# Antibody mutations against a Streptomyces lipocalin-like protein

A lysine projects from a loop of the target, a lipocalin-like domain-containing protein from Streptomyces, and meets acidic side chains of the starting antibody Fv. Every structure and binding outcome here is a computer prediction, with nothing measured.

Target sequence: MDDQTQYRLTLLSGGRMVMEGTWFDAAVADRKFRSWIGDYSGLKDTRIVLEEQAGPAGQWLVVKTWPQETGAQ

Starting Fv: VH: QVQLQQWGAGLLKPSETLSLTCAVYGGSISGYYWSWIRQPPGKGLEWIGEISHSGRTDYNPSLKSRVTMSVDTSKNQFSLKVSSVTAADTAVYFCARFHNKPFGEEVWGKGTTVTVSS VL: QSVLTQPPSASGTPGQRVSISCSGSSSNIGKSLVWWYQQLPGTAPKLLIFNNNQRPSGVPDRFSGSKSGTSASLAISGLRSEDEADYYCAAVDLSSKQDVFGTGTKVTVL

Predicted structure:
């Protein structure tokens, strides 16, 4: 079975992608999301995006962002 | 299509202040970060710093004490000053907007040659 | 201060593959994404590769980028005379919060 969900974390600063990481464990990705807020929120216009991909052919879907998007409920 | 035009004095004496300006055409300065990069003759690229449309700056720590950048949104321009220049500041100076996915393509000025005489 | 280290030169004959290394540290290439620039003589740099291995529109697929650990590499396959230029890697150094460039590699087509 090759349906393991992959998670991607992207750090943007000044609207430019600066750092990216991927994991297969949602809890690990969530801890990284929180740690990147603490570590990198001091960069200019920091934005952190967590995405998930259902299997290797699946589309990447946004799970959450920091700062939190208005109207994203 | 966004284009950058840059100008400033090309010949300075030691201790003078370098002053360069970059104008943005075909787009707005707002919503982007704008950078200055220099290249001494026959050498590599050195990042000097960047500035946002709201005036927030980040500078290369090795140059920070001598560098000031500014932005004038009404003129759609941003500027670089380097104080107390020496021969080590002789370089081609470029203004740029780096690749900014999803907002826009990377754009560079043509460069301004600055020579600091003895 | 921080600088990414590249070999000063590389060369090949037309049709060959040339690779350019870029060595950094855990605070830059080890964590952040890598860009590559081509600089033809007397011109401003042109973005060739972004986000480690992505090509902007108009850059041919014979240019490719990769990254492993604290090092990155640019490969030029099917080398052509118009590829004779200086090449620079770049990344954000996350500890000093600055852009850093590589020392540059002059590619010569023999």
């Amino acid at each position: 079975m090759d349906d393991q969900t992959q998670y991607r974390l992207t750090l943007l600063s000044g609207g430019r992608m600066v750092m990216e990481g991927t994991w297969f464990d949602a809890a690990v990705a969530d801890r990284k999301f929180r740690s990147w807020i603490g570590d990198y929120s001091g960069l200019k216009d920091t934005r952190i995006v967590l995405e998930e991909q259902a299997g290797p052919a699946g589309q990447w879907l946004v799970v959450k962002t920091w700062p939190q998007e208005t109207g994203a409920q | 299509q966004v284009q950058l035009q840059q100008w400033g004095a090309g010949l300075l004496k030691p201790s003078e202040t370098l002053s360069l300006t970059c104008a943005v055409y075909g787009g707005s300065i707002s919503g982007y970060y704008w950078s200055w990069i220099r290249q001494p003759p026959g050498k590599g690229l050195e990042w000097i710093g960047e500035i946002s449309h709201s005036g927030r700056t980040d500078y290369n720590p090795s140059l920070k004490s001598r560098v000031t950048m500014s932005v004038d949104t009404s003129k759609n321009q941003f500027s670089l000053k380097v104080s107390s220049v020496t021969a080590a500041d002789t370089a081609v100076y470029f203004c740029a907007r780096f690749h900014n996915k999803p907002f826009g393509e990377e754009v560079w000025g043509k460069g301004t040659t600055v020579t600091v005489s003895s | 201060q921080s600088v990414l280290t590249q070999p000063p030169s590389a060369s090949g004959t037309p049709g060959q593959r040339v690779s350019i290394s870029c060595s950094g540290s855990s605070s830059n290439i080890g964590k952040s994404l890598v860009w590559w620039y081509q600089q033809l003589p007397g011109t401003a740099p042109k973005l060739l590769i972004f986000n480690n291995n992505q090509r902007p529109s108009g850059v041919p697929d014979r240019f490719s980028g990769s990254k492993s650990g604290t090092s990155a590499s640019l490969a030029i396959s099917g080398l052509r005379s118009e590829d004779e230029a200086d090449y620079y890697c770049a990344a954000v150094d996350l500890s000093s919060k600055q852009d850093v460039f590589g020392t540059g590699t002059k590619v010569t087509v023999l």

HC and LC mark the antibody's heavy and light chains, each numbered sequentially; residues without a chain label belong to the target. The lysine is Lys44, initially paired with HC Glu50 and HC Asp58, while the light chain lies along the strand from Arg16 to Met19.

## HC Y33R + LC L94N

Predicted affinity is lower for HC Y33R + LC L94N than for the starting design. HC Tyr33 originally rests against Gly14 and Lys44 and hydrogen-bonds to Asp45, while LC Leu94 sits among Val18, Tyr40 and Leu43. Neither replacement can be placed reliably, so lost hydrophobic packing is only a plausible explanation.

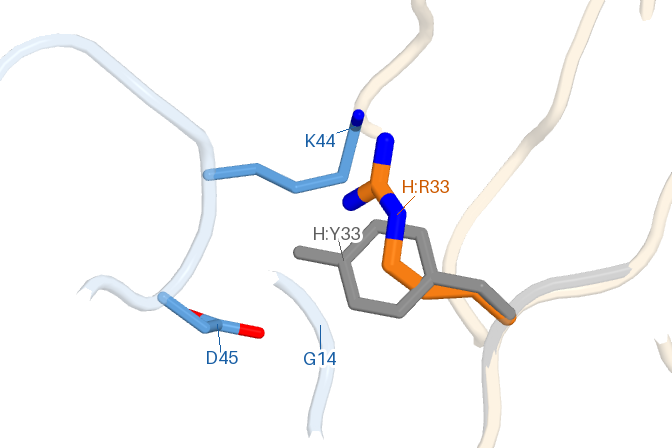
HC Y33R is overlaid on the earlier pose, with the old side chain gray, the new one orange, and target Gly14, Lys44 and Asp45 blue. These views use one predicted model apiece and draw its polar contacts as dashes; only those that persist from model to model count as bonds in the text.

## HC Y33D + HC F98Q + LC S32I

The combination HC Y33D + HC F98Q + LC S32I is expected to hurt. It removes the HC Tyr33 ring and the HC Phe98 ring that lies against Arg16, and changes LC Ser32 beside Val18. The new side chains' positions are uncertain, and no single mutation can be blamed.

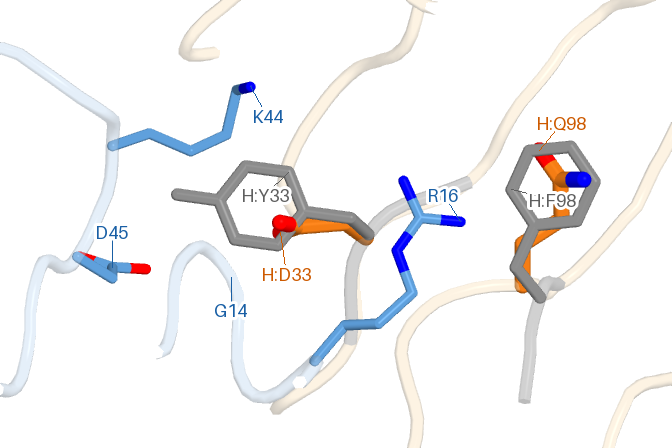
HC Y33D + HC F98Q is overlaid on the earlier pose near Gly14, Arg16, Lys44 and Asp45.

## LC S32G + LC D99T

With LC S32G + LC D99T, predicted affinity is essentially unchanged, so the start remains the running best. LC Ser32 touches Val18, and LC Asp99 forms a salt bridge with Arg16. Neither replacement is placed with confidence, but threonine cannot form that bridge, which hints that it is dispensable here.

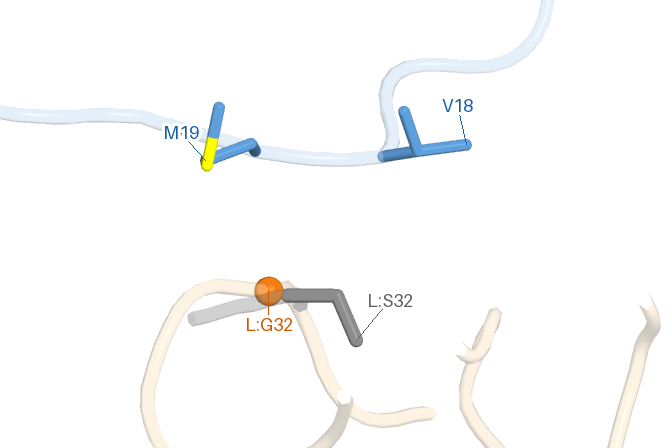
LC S32G is shown beside Val18 and Met19.

## HC E50Y + LC S32V + LC L33F

The predicted effect of HC E50Y + LC S32V + LC L33F is positive, and this mutant becomes the running best. In CDR-L1, LC Phe33 keeps the leucine's contacts with Met17, Val18 and Met19 and its main-chain hydrogen bond to Val18, and also reaches Glu20. LC Val32 offers Val18 a greasier neighbor than serine did. HC Tyr50 gives up the Lys44 salt bridge but lies against Lys44 and Gly14.

Elsewhere, LC Lys97 picks up Gly42, HC Arg56 leaves Lys44, and LC Asp99 loses Arg16. Fuller coverage of the hydrophobic strand may explain the gain, though the mutations are not separated.

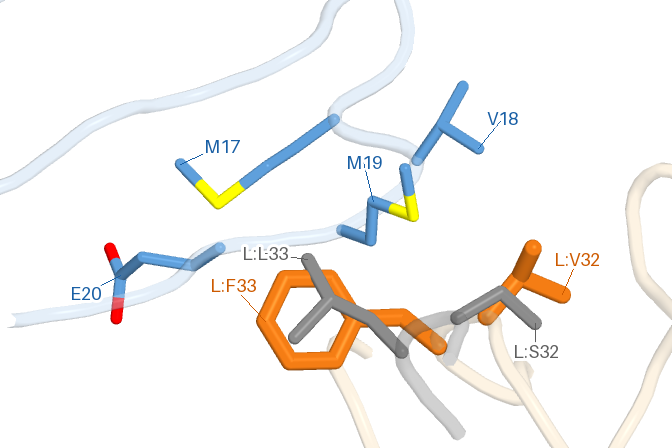
LC L33F + LC S32V is shown along Met17, Val18, Met19 and Glu20.

## HC D58Y

HC D58Y is computed to be favorable and is carried forward. In the running best, HC Asp58 of CDR-H2 merely touches Lys44. Tyrosine keeps that contact, extends to Asp45 and hydrogen-bonds to its backbone. A neutral ring with a hydroxyl probably suits this loop, where a carboxylate approaching the lysine also nears an acidic neighbor.

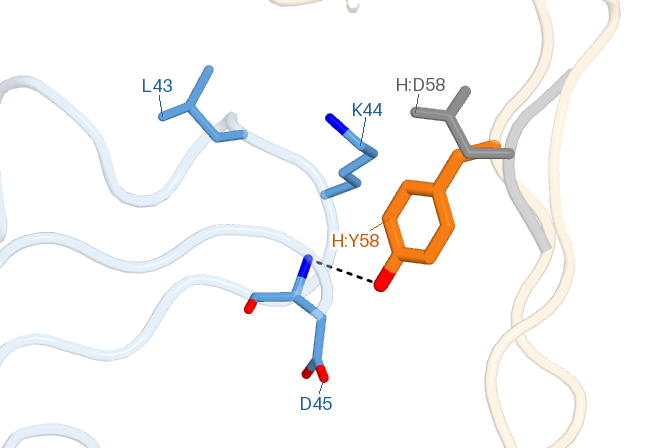
HC D58Y is shown with Leu43, Lys44 and Asp45.

## HC Y33I

Predicted affinity is lower with HC Y33I. Isoleucine still touches Gly14 and Asp45 but cannot hydrogen-bond to the latter, and Arg16 switches its salt bridge from HC Glu106 to LC Asp99. The cost could lie in the missing hydroxyl or in trading a flat ring for a branched side chain.

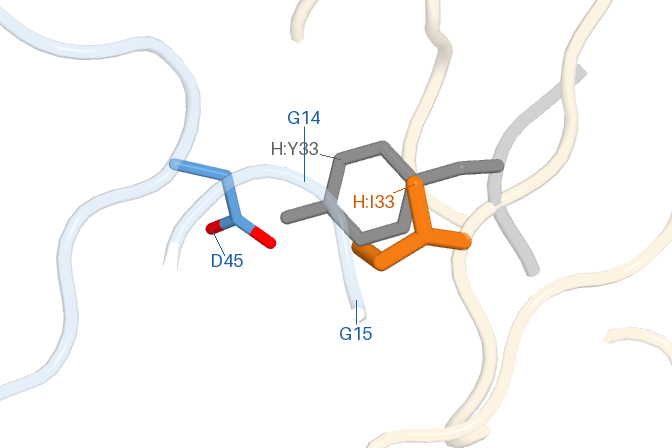
HC Y33I is shown near Gly14, Gly15 and Asp45.

## HC H99Q + HC E106Y

HC H99Q + HC E106Y is expected to hurt badly. In CDR-H3, HC His99 only grazes Gly14 and Gly15, whereas HC Glu106 forms a salt bridge with Arg16; neither replacement holds a stable contact. Arg16 also loses a hydrogen bond from LC Tyr37, although it gains HC Phe98 and LC Asp99 as partners, and HC Tyr58 no longer packs against Asp45. Disturbance around the arginine seems the likeliest cause.

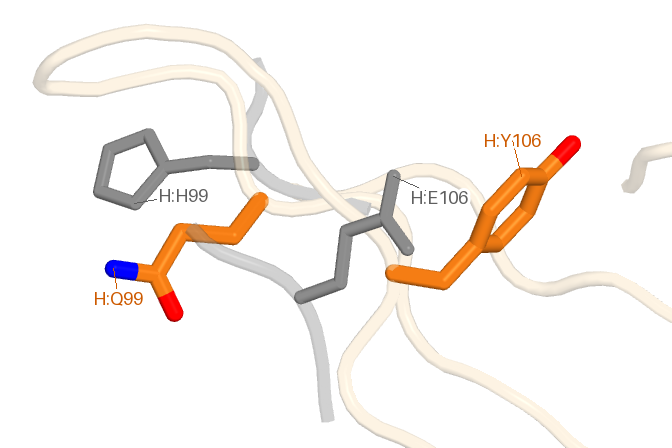
HC E106Y + HC H99Q is shown with the old binder overlaid on the new pose.

## HC P102M + LC N51W

For HC P102M + LC N51W, the predicted effect is negative. Both original residues touch Met17. LC Trp51 still does, but HC Met102 makes no lasting contact, and a new contact between HC Trp47 and Lys44 does not compensate. Proline may help shape the loop, or tryptophan may be too bulky here.

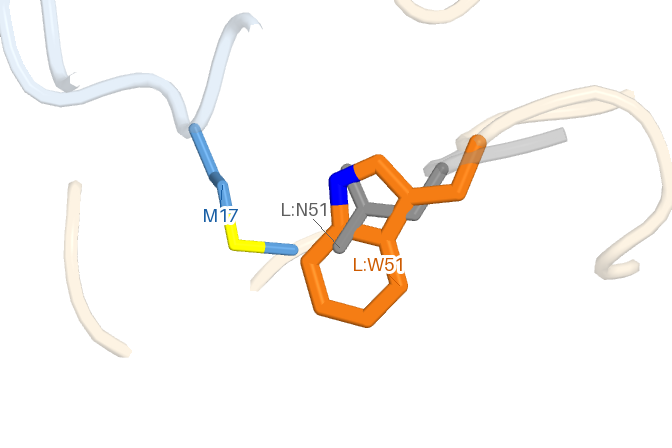
LC N51W is shown next to Met17.

## HC Y50E + HC F103P

Predicted affinity is higher with HC Y50E + HC F103P, which becomes the running best. Where HC Tyr50 simply leans on Lys44, the restored glutamate forms a salt bridge with it, touches Gly14 and hydrogen-bonds to the Gly15 backbone. HC Pro103 reaches Met17, whereas the phenylalanine had no consistent partner.

HC Trp47 also gains Lys44, HC Phe98 gains Gly15, and HC Asn100 gains Leu12. Charge pairing and a stiffer CDR-H3 could both contribute, so HC E50Y may have been only a passenger earlier.

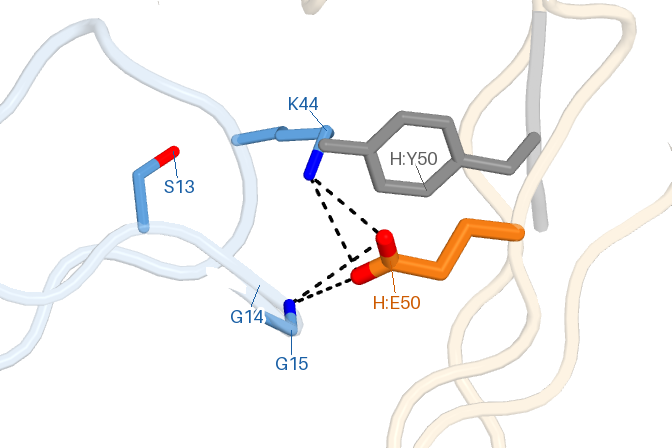
HC Y50E is shown among Ser13, Gly14, Gly15 and Lys44.

## HC Y33F

HC Y33F is computed to be neutral, and the running best keeps its tyrosine. Phenylalanine covers Gly14 and Gly15 as before, without the hydrogen bond to Asp45. The hydroxyl therefore appears to add little.

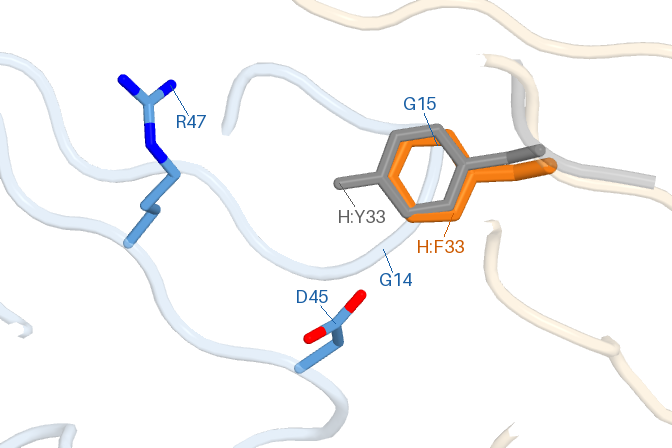
HC Y33F is shown with Gly14, Gly15, Asp45 and Arg47.

## HC Y33N

The predicted effect of HC Y33N is negative. Asparagine retains the Asp45 hydrogen bond and the Gly14 contact but loses Gly15. HC Glu50 lets go of both glycines and HC Phe98 moves from Gly15 to Arg16, although HC Asn100 gains a main-chain bond to Gly15. Taken with the other substitutions here, this suggests that the ring matters most, probably because glycines expose backbone that a flat surface covers well.

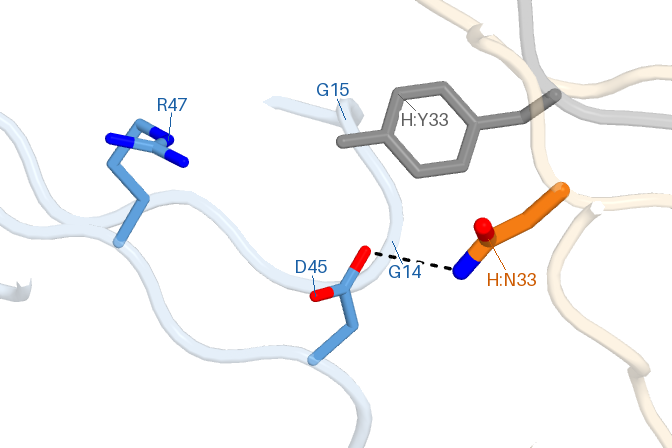
HC Y33N is shown with Gly14, Gly15, Asp45 and Arg47.

## HC H99Q

On its own, HC H99Q leaves predicted affinity about level and is not kept. Either side chain just brushes Gly15, though HC Lys101 loses its packing against Leu12 and Met17. This points to HC E106Y as the costly half of the earlier pair, with the caveat that the running best has since changed.

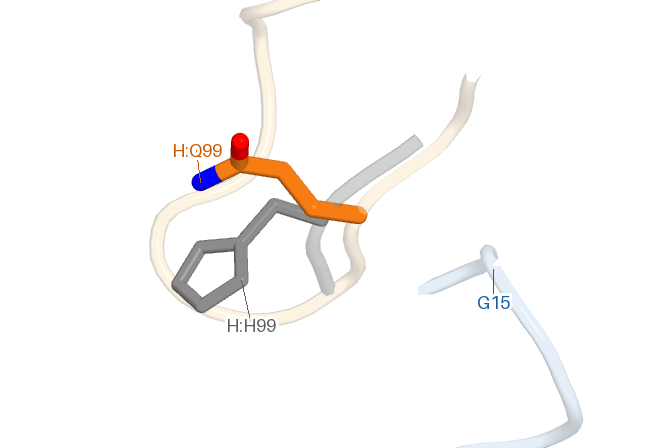
HC H99Q is shown beside Gly15.

## HC Y58D + HC N100Y

Together, HC Y58D + HC N100Y are computed to be unfavorable. HC Asp58 keeps Lys44 but loses the packing and backbone hydrogen bond at Asp45, which HC Arg56 now touches. HC Tyr100 trades the asparagine's hydrogen bond to Gly14 for bonds to Gly15 and Arg47, and adds Met17. Meanwhile, HC Lys101 loses Leu12, Met17 and its salt bridge with Glu51. The losses apparently outweigh what the new tyrosine adds.

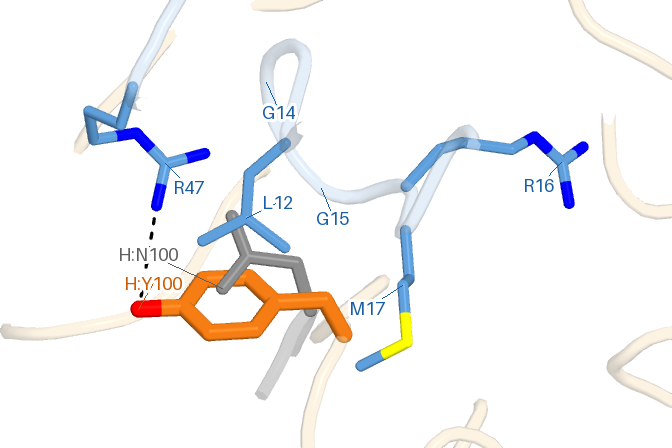
HC N100Y is shown with Leu12, Gly14, Gly15, Arg16, Met17 and Arg47.

## HC Y58D + LC F33L + LC L94I

The mutant HC Y58D + LC F33L + LC L94I has lower predicted affinity. HC Asp58 again gives up Asp45, and LC Leu33 falls short of Glu20, while LC Ile94 preserves the contacts with Tyr40 and Leu43. New packing by HC Arg56 on Asp45 and LC Lys31 on Met19 and Tyr40 does not rescue it. The earlier single mutation implicates HC Y58D; the light chain's share is unresolved.

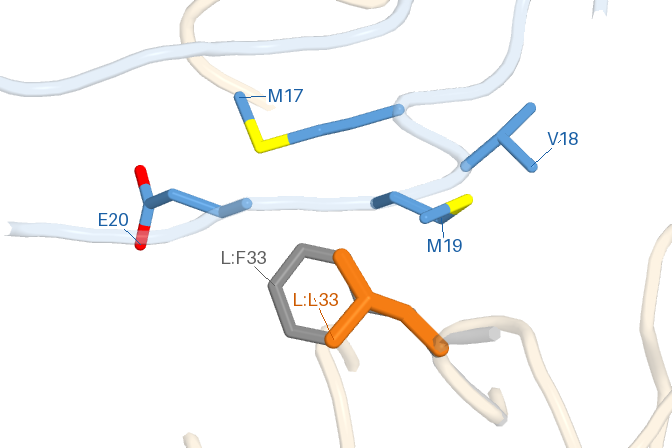
LC F33L is shown along Met17, Val18, Met19 and Glu20.

## HC K101N + LC F33D + LC K97R

The predicted effect of HC K101N + LC F33D + LC K97R is strongly negative. HC Lys101, despite sitting near the like charge of Arg8, lies across Thr10, Leu12 and Met17 and pairs with Glu51. LC Phe33 covers Met17 through Glu20, and LC Lys97 touches Leu43.

None of the replacements keeps a stable contact, and the binding pose shifts. HC Glu50 loses the glycines, and LC Lys31 its hydrogen bond to Tyr40. Aspartate is probably a poor match for a hydrophobic strand next to Glu20, but any of the mutations could contribute.

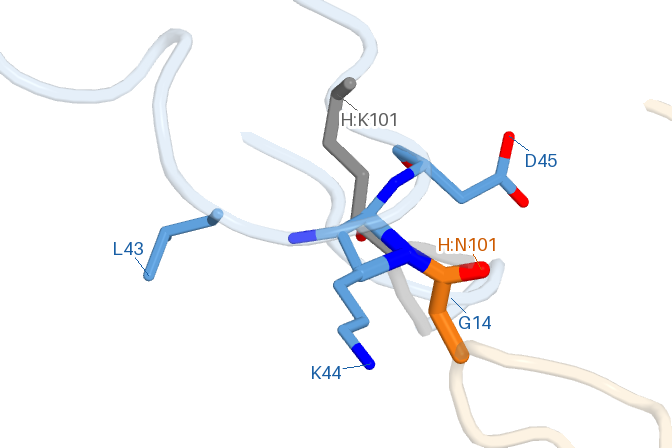
HC K101N is shown with Gly14, Leu43, Lys44 and Asp45, with the old binder overlaid on the new pose.

## LC V32A + LC N51D

Predicted affinity is much lower with LC V32A + LC N51D. LC Ala32 still touches Val18, and LC Asp51 skims Met17 as the asparagine did. Farther away, HC Trp47 loses Lys44 and HC Glu50 loses the glycines, while HC Phe98 gains Arg16. Thinner packing or a charge beside methionine might matter, but the local contacts do not explain so large a drop.

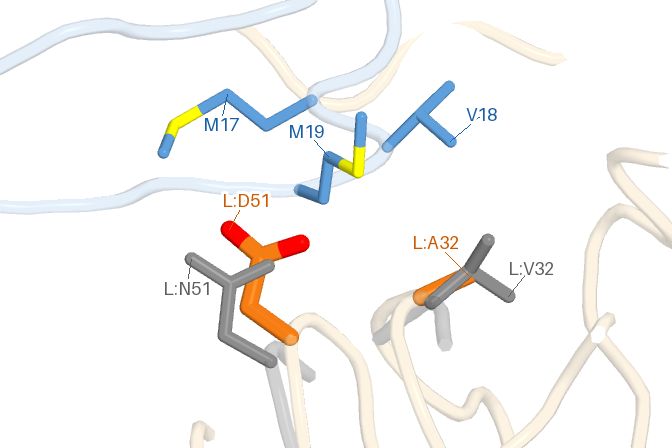
LC V32A + LC N51D is shown near Met17, Val18 and Met19.

## HC D58Y + HC F103P + LC S32V + LC L33F

The best design overall is the running best reached with HC Y50E + HC F103P. It differs from the start by HC D58Y + HC F103P + LC S32V + LC L33F. Its predicted affinity is far higher than the start's, and its interface is modelled with confidence.

Final Fv: VH: QVQLQQWGAGLLKPSETLSLTCAVYGGSISGYYWSWIRQPPGKGLEWIGEISHSGRTYYNPSLKSRVTMSVDTSKNQFSLKVSSVTAADTAVYFCARFHNKPPGEEVWGKGTTVTVSS VL: QSVLTQPPSASGTPGQRVSISCSGSSSNIGKVFVWWYQQLPGTAPKLLIFNNNQRPSGVPDRFSGSKSGTSASLAISGLRSEDEADYYCAAVDLSSKQDVFGTGTKVTVL

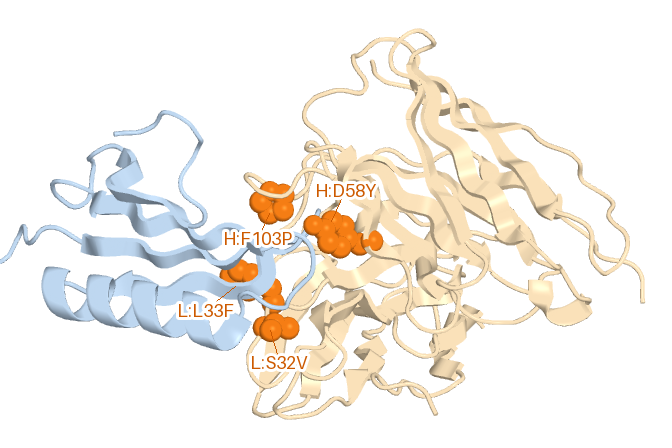
The whole complex is shown with the target pale blue, the binder pale orange, and side chains that differ from the start as orange spheres.

## What the predictions favor

At the target's loops, the predictions favor aromatic side chains, and single mutations support this: tyrosine at HC 58 to reach Lys44 and Asp45, and tyrosine or phenylalanine at HC 33 to cover Gly14 and Gly15.

The other preferences rest on combined mutations. Lys44 appears well served by the acidic HC Glu50. The strand around Met17 and Val18 suits hydrophobic partners, namely LC Val32, LC Phe33 and HC Pro103, while LC Leu94 covers Tyr40 and Leu43. HC Lys101 supplies both a long aliphatic stem and a charge for Glu51. Arg16 is held by LC Trp35, LC Tyr37 and LC Asp99, although its salt-bridge partner varies between designs.

The predictions argue against nonaromatic residues at HC 33 and aspartate at HC 58. More tentatively, they disfavor acids at LC 33 or LC 51, alanine at LC 32, and bulky rings at HC 100, HC 106 or LC 51.